# Side-chain edits in a minibinder against a DUF3253 domain-containing protein

The target, a DUF3253 domain-containing protein from Actinomycetes: MPDRLRAAILALVFARGEGGSCCPSDAARALADEWRPLLPRARELARELARAGEVRLTQGNRSLDPDGEWAGPIRIRPAGDAHG

The starting minibinder, of 94 residues: MSASERVLKALRKKRRKLKKAIKKAEKKPKKKTKKKLKRLLKKAKRLARKIIRRHFASPNPRKLMRNPAFYEKAERLSVLMKAIRRAKKVLRRQ

Computed backbone of the complex, before any changes:
């Protein structure tokens, strides 16, 4: 069974498109009215998805290393490829 | 069969075909295997864009996310997108 929070992150990224983004709270809020307890898991799932190459994480214009330490708000964006 | 089931089957079938073509092009990087990979890559990209446009573009994505079928579509699309990215890498290195 797919993790609903993981799938919500992916769905939001797809829904907002190539130039769009979401944050972990967007995914948590999509699943529950009492969403704040979901934030730590949503942030860890974003990291896991980035490790798997399914999304990329940014702060401003800077791409984040999913294995690094980063603090503060992040954006979850579609995984990008070099031009084909 | 429901519309959601048709979408999920199409995503699975396209991913399977694309992965098979990727493996052939990795194993035997010939003009013929690369040409087939390019053709299937184009078809996979077309399907992915169509699914995004028809099933994910929404002014109210929270409402769509209350449907369990929506999550399965997102997961299946993501694995197809991974195959698309891998196909692009194979063709660039050739």
């Amino acid at each position: 069974m797919p993790d609903r929070l993981r799938a919500a992150i992916l769905a939001l990224v797809f829904a907002r498109g190539e130039g769009g983004s979401c944050c972990p709270s967007d995914a948590a809020r999509a699943l529950a009215d009492e969403w704040r307890p979901l934030l730590p898991r949503a942030r860890e799932l974003a990291r896991e998805l980035a490790r798997a190459g399914e999304v990329r994480l940014t702060q401003g214009n800077r791409s984040l290393d999913p294995d690094g330490e980063w603090a503060g708000p992040i954006r979850i964006r579609p995984a990008g490829d070099a031009h084909g | 069969m429901s519309a959601s089931e048709r979408v999920l089957k199409a995503l699975r079938k396209k991913r399977r075909k694309l992965k098979k073509a990727i493996k052939k092009a990795e194993k035997k990087p010939k003009k013929k295997t690369k040409k087939k990979l390019k053709r299937l890559l184009k078809k996979a990209k077309r399907l992915a864009r169509k699914i995004i446009r028809r099933h994910f573009a929404s002014p109210n994505p929270r409402k769509l996310m209350r449907n369990p079928a929506f999550y399965e579509k997102a997961e299946r699309l993501s694995v197809l997108m991974k195959a698309i990215r891998r196909a692009k890498k194979v063709l660039r290195r050739q």

The site centered on a target helix bearing the nonpolar residues Ala7, Ala8, Leu10, Ala11, Leu12 and Phe14. Around it lay the target's charged Arg4, Arg6, Asp33 and Glu54, and accessible backbone at Ala52 and Gly53. The binder met this surface with its fourth helix and parts of its second and third.

All structures and outcomes here express how a prediction model saw the interface, and none was measured in a laboratory. Each mutant was made from, and compared with, the working design, meaning the best binder up to that point.

1. S58G + Y71L came out far behind in the prediction. The binder's Tyr71 had rested against target Arg4, Ala7 and Ala8, while its loop residue Ser58 had no lasting contact. The mutant could not be placed reliably on the target, and the two edits' effects could not be separated.

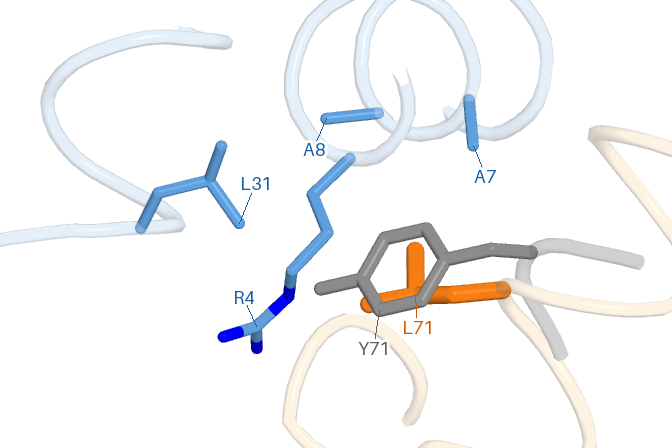
Y71L is shown with the old side chain in gray, the new one in orange, and target Arg4, Ala7, Ala8 and Leu31 in blue. In every panel, a dashed line is a polar contact in that particular model; only those that persist from model to model count as bonds in the text.

2. R62P + R85K was predicted to be strongly deleterious. Both binder arginines had hydrogen-bonded to target backbone, Arg62 at Arg29 and Arg85 at Gly53. No dependable complex emerged. Proline cannot donate such a bond and may have distorted the third helix, while the shorter lysine may have missed its partner.

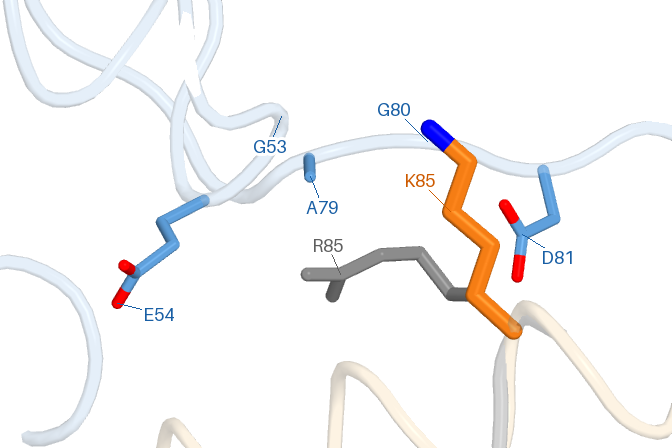
R85K is overlaid on the earlier pose, near target Gly53, Glu54 and Ala79.

3. With F56R + M65I + R92E, predicted binding was greatly reduced. The binder's Phe56 had covered target Ala11 and Phe14, and its Met65 target Ala11 and Leu12, whereas Arg92 only grazed the target's tail. The mutant's placement was uncertain, plausibly because a charge or a branched side chain fitted the nonpolar patch poorly.

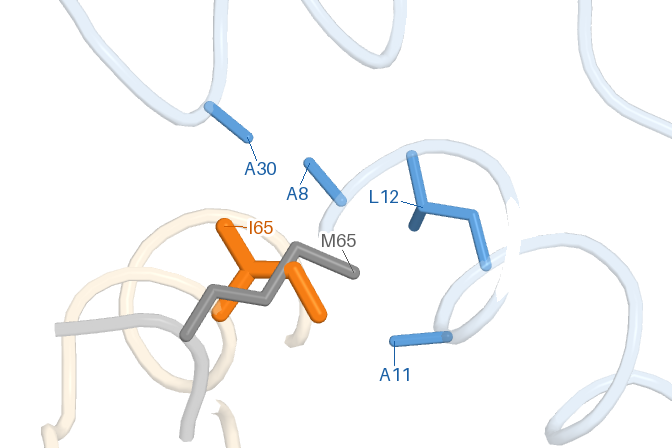
M65I appears beside target Ala8, Ala11, Leu12 and Ala30.

4. A74L + L77A + R92E was expected to be a much weaker binder. The binder's small Ala74 had sat against target Leu10, Ala11 and Phe14, and its Leu77 against Phe14. Leucine may have crowded the first position while alanine left a gap at the second, although there was no trustworthy pose to confirm either.

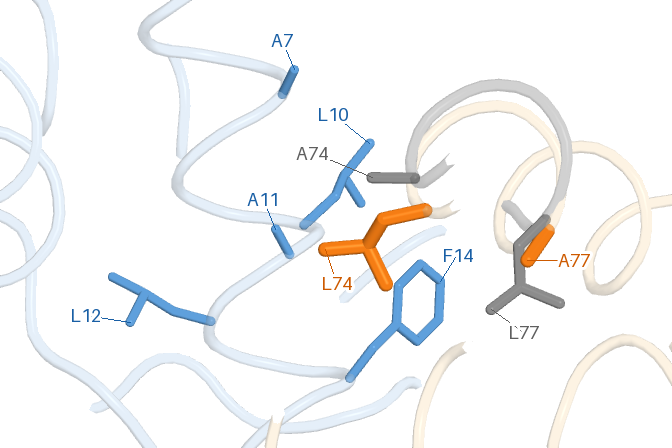
A74L + L77A is superimposed on the earlier pose, by target Leu10, Ala11 and Phe14.

5. Predicted affinity decreased with A57I + A74L. The binder's loop residue Ala57 had only brushed target Ala15, and the mutant's binding mode was unresolved. Crowding at the closely packed binder position 74 was again a reasonable inference, but the isoleucine could also have contributed.

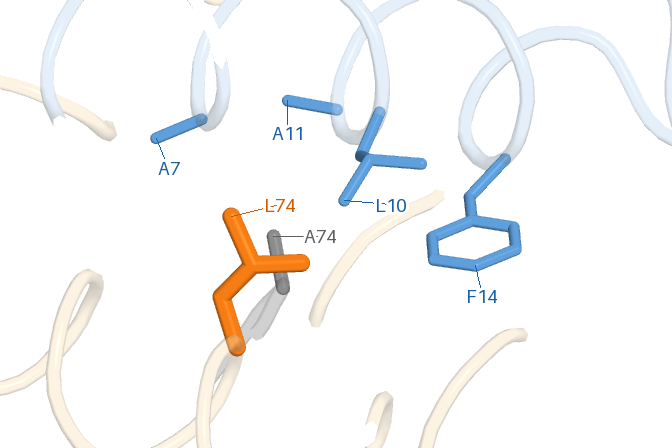
A74L is drawn with target Ala7, Leu10, Ala11 and Phe14.

6. E72F + L77K + R92V fell far behind in the prediction. The binder's Glu72 and Arg92 had been marginal to the interface, but its Leu77 lay on target Phe14. No convincing arrangement was found, perhaps because charged lysine made a poor substitute on that nonpolar surface. The starting sequence remained the working design.

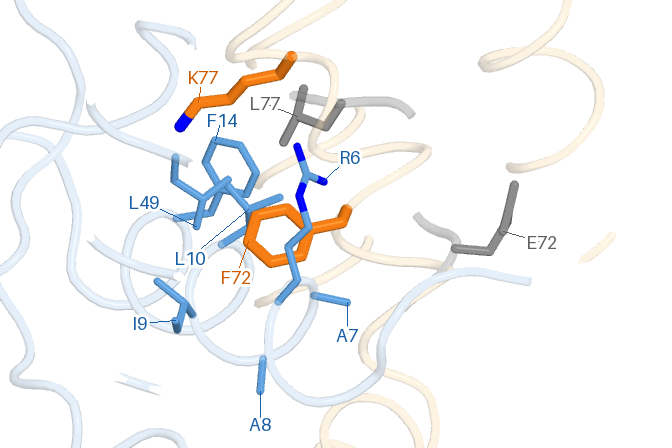
E72F + L77K is laid over the earlier pose, with target Arg6, Ala7, Leu10 and Phe14.

7. Y71L + K89R came out far ahead in the prediction and became the working design. The binder's Leu71 kept tyrosine's contacts with target Arg4 and Ala7 but not Ala8, and Arg89 just reached target Ala82, where lysine had made no stable contact. Binder Pro61 also left target Leu12, and binder Ala74 left target Phe14. The smaller leucine may have let the helices settle differently, but the contacts did not explain so large a gain, and neither edit was tested alone.

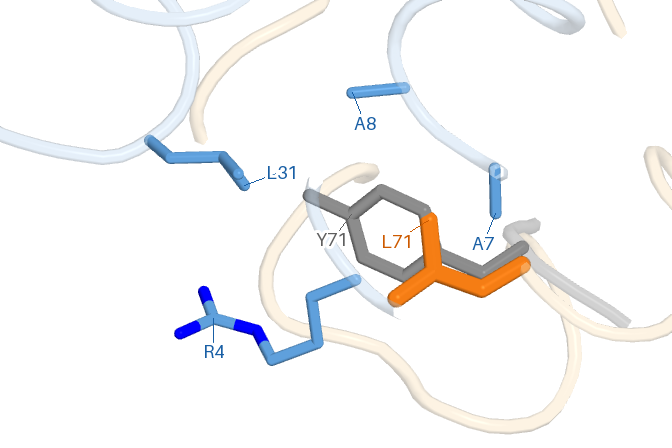
Y71L is seen alongside target Arg4, Ala7, Ala8 and Leu31.

8. K45E + M65P + E75F sharply reduced predicted binding. In the working design, Met65 now spanned target Ala8, Ala11, Leu12 and Ala30, Glu75 formed a salt bridge with target Arg6, and Lys45 had no regular partner. The mutant lacked a well-defined pose. Proline probably cost packing and helix stability, and phenylalanine could not preserve the charge pair.

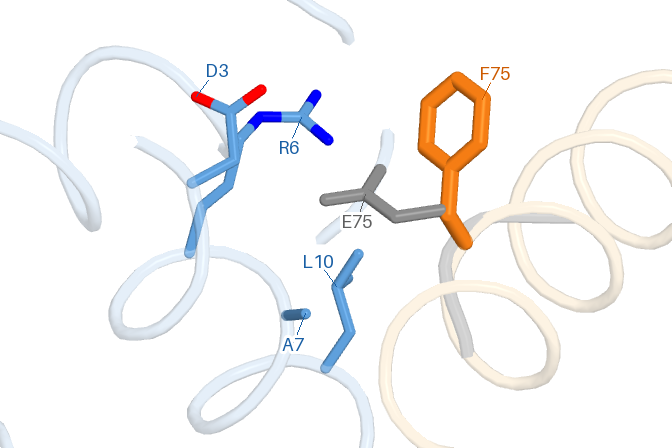
E75F is set on the earlier pose, near target Asp3, Arg6, Ala7 and Leu10.

9. For K50R + V79K, predicted affinity decreased steeply. Neither Lys50 nor Val79 of the binder had consistently touched the target, yet the mutant could not be positioned with confidence. The contacts offered no explanation.

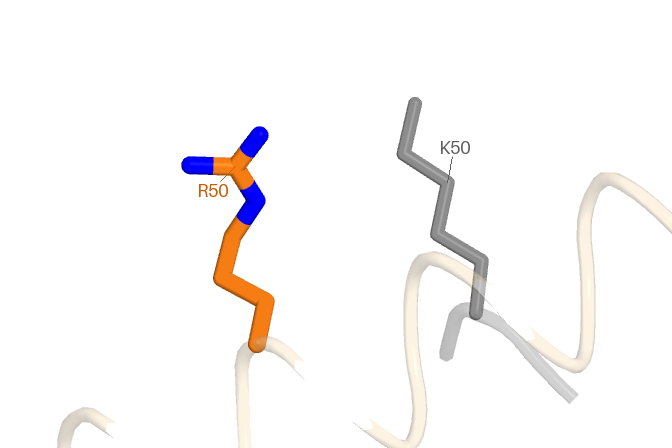
K50R is overlaid on the earlier pose, with no target residue near enough to draw.

10. K82Y + K88H was predicted to be highly deleterious. The binder's Lys82 had hydrogen-bonded to the backbone of target Ala52 and lain against Glu54, while its Lys88 skimmed target Asp81. The new complex was poorly defined. Rigid, largely uncharged rings may have suited this acidic edge less well than flexible lysines.

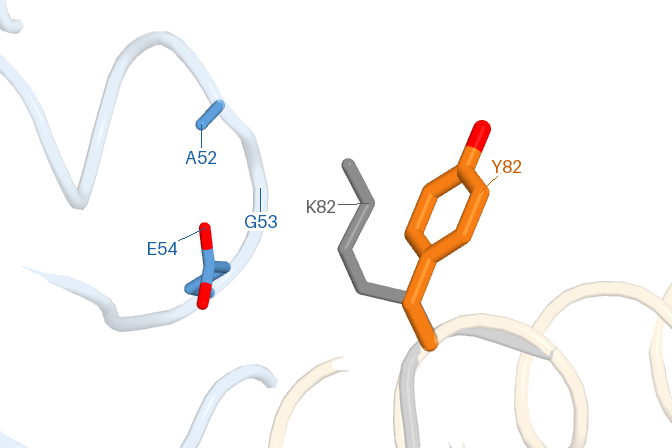
K82Y is superimposed on the earlier pose, beside target Ala52, Gly53 and Glu54.

11. F56S + R62F was expected to bind far more weakly. The binder's Phe56 had covered target Ala11 and Phe14, and its Arg62 combined the backbone bond to target Arg29 with a salt bridge to Asp33. Serine offers little nonpolar surface and phenylalanine can make neither polar interaction, so either edit could account for the absence of a reliable pose.

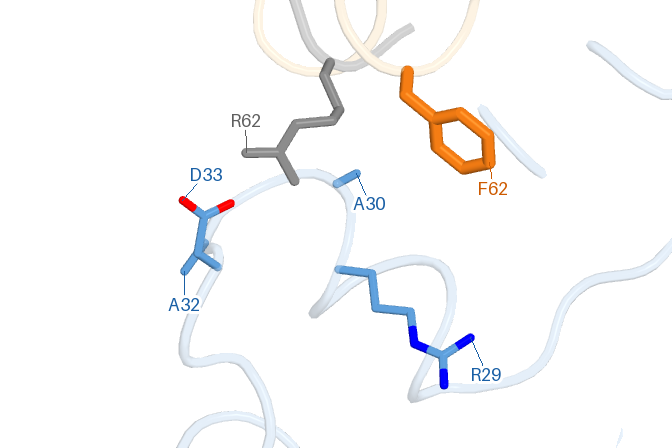
R62F appears with target Arg29, Ala30, Ala32 and Asp33.

12. The prediction put F56T + A74F + R85F far behind. The mutant had no clear placement, and each edit altered an existing contact. Threonine presumably covered less of target Phe14, a ring at binder position 74 may have collided with target Ala11, and a ring at 85 could not hydrogen-bond to target Gly53.

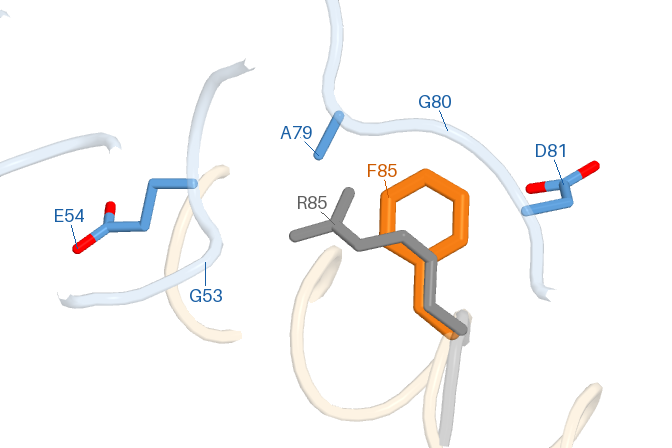
R85F is laid over the earlier pose, by target Gly53, Glu54 and Ala79.

13. K50R + S58G + V79K improved predicted binding, and all three edits entered the working design. Unlike valine, the binder's Lys79 formed a salt bridge with target Glu54, although it also approached the like-charged target Arg6. Binder positions 50 and 58 still made no persistent contact. Only S58G distinguished this sequence from mutant 9, so glycine made the difference in this background, possibly by letting the loop adjust. It had brought no evident benefit in mutant 1, which suggested that its value depended on the other edits.

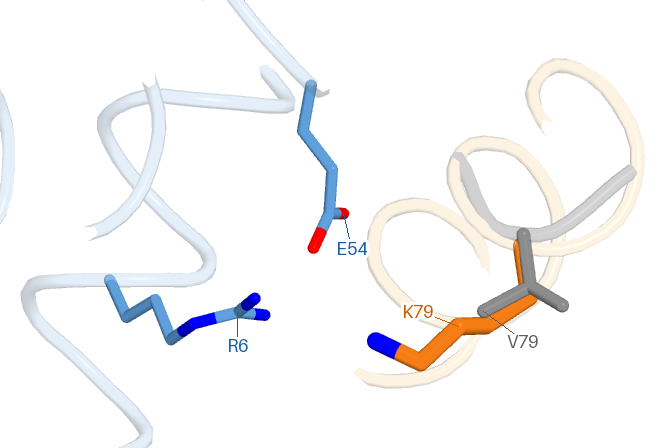
V79K is shown with target Arg6 and Glu54.

14. Predicted affinity decreased greatly with F56D + L77F + R89G. The binder's Asp56 lost phenylalanine's contacts with target Ala11 and Phe14, while Phe77 stayed on target Phe14 as leucine had, and position 89 remained unengaged. The binder shifted: its Phe70 and Ala74 lost their packing, its Val7 moved onto target Ala11 and Ala15, and its own Arg6 neared the like-charged target Arg16. A carboxylate facing the nonpolar patch was the likeliest cause, though it was not tested separately.

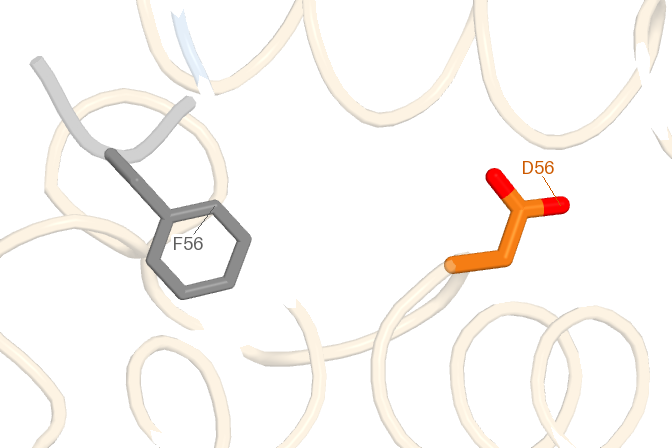
F56D is shown with the old binder laid onto the new pose and no target residue close enough to draw.

15. L71D + R85Y was expected to be a far weaker binder. Its Asp71 gained a salt bridge with target Arg4 but lost leucine's contact with Ala7. Its Tyr85 merely grazed target Ala52, giving up arginine's bond to Gly53 and packing on Ala79. The binder adopted a different pose, and the new charge pair apparently could not offset the losses.

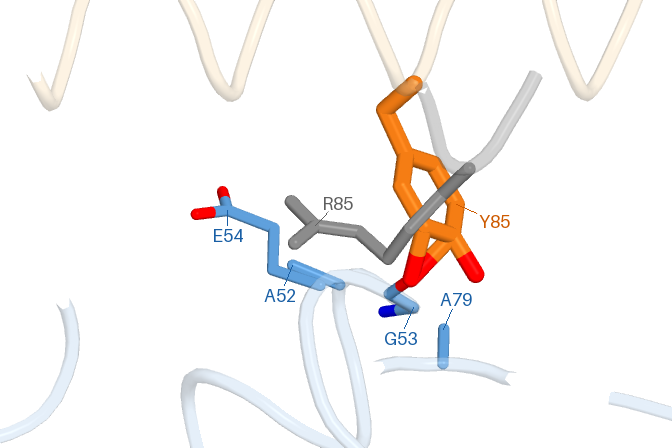
R85Y appears near target Ala52, Gly53, Glu54 and Ala79, with the old binder laid onto the new pose.

16. With L71F + E75I, predicted binding was much reduced. The binder's Phe71 touched target Arg4 and Ala7 just as leucine had, while Ile75 kept target Ala7 but lost the salt bridge to Arg6. Binder Met65, Ala74 and Met81 also parted from target Ala11, Leu10 and Phe14, respectively. The missing charge pair, the bulkier ring, or both may have loosened the central packing.

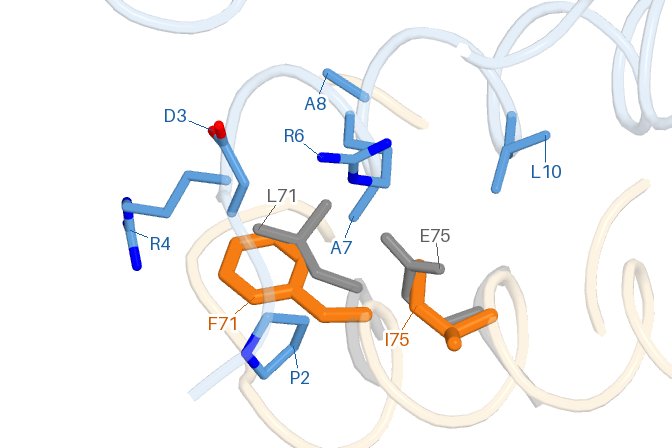
L71F + E75I is drawn with target Arg4, Arg6, Ala7 and Leu10.

The best design overall was mutant 13, which carried K50R + S58G + Y71L + V79K + K89R. It came out far ahead of the start in the prediction, with a confidently modelled interface.

Its sequence: MSASERVLKALRKKRRKLKKAIKKAEKKPKKKTKKKLKRLLKKAKRLARRIIRRHFAGPNPRKLMRNPAFLEKAERLSKLMKAIRRAKRVLRRQ

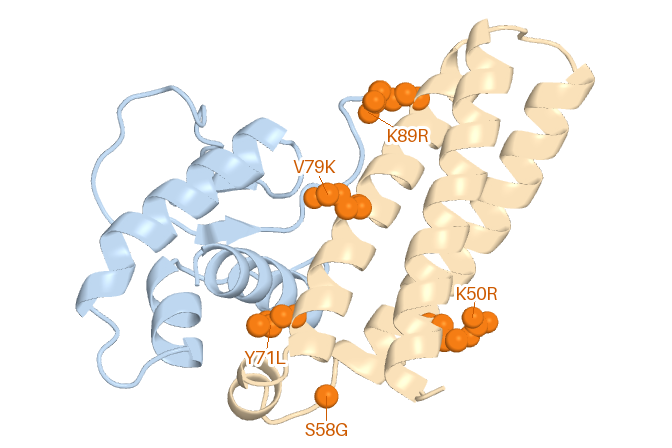
The final complex is shown with the target in pale blue, the binder in pale orange, and side chains that differ from the start as orange spheres.

Against this target, the predictions favored nonpolar cover for the helix running from Ala7 to Phe14. The binder supplied it through Phe56, Met65, Phe70, Leu71, Leu77 and Met81, with small Ala74 and Ser78 against target Leu10. Around that center, they favored matched polar partners: binder Arg62, Glu75 and Lys79 formed salt bridges with target Asp33, Arg6 and Glu54, respectively. Binder Ser78 also hydrogen-bonded to target Glu54, and the long Lys82 and Arg85 reached target backbone at Ala52 and Gly53. The binder's Arg50 and Lys79 were favored only together with Gly58.

Although most edits were judged in groups, the predictions argued against small or charged replacements at binder positions 56 and 77, bulk at 74, proline in the third helix, and nonpolar or aromatic substitutes for the charged residues at 62, 75, 82 and 85.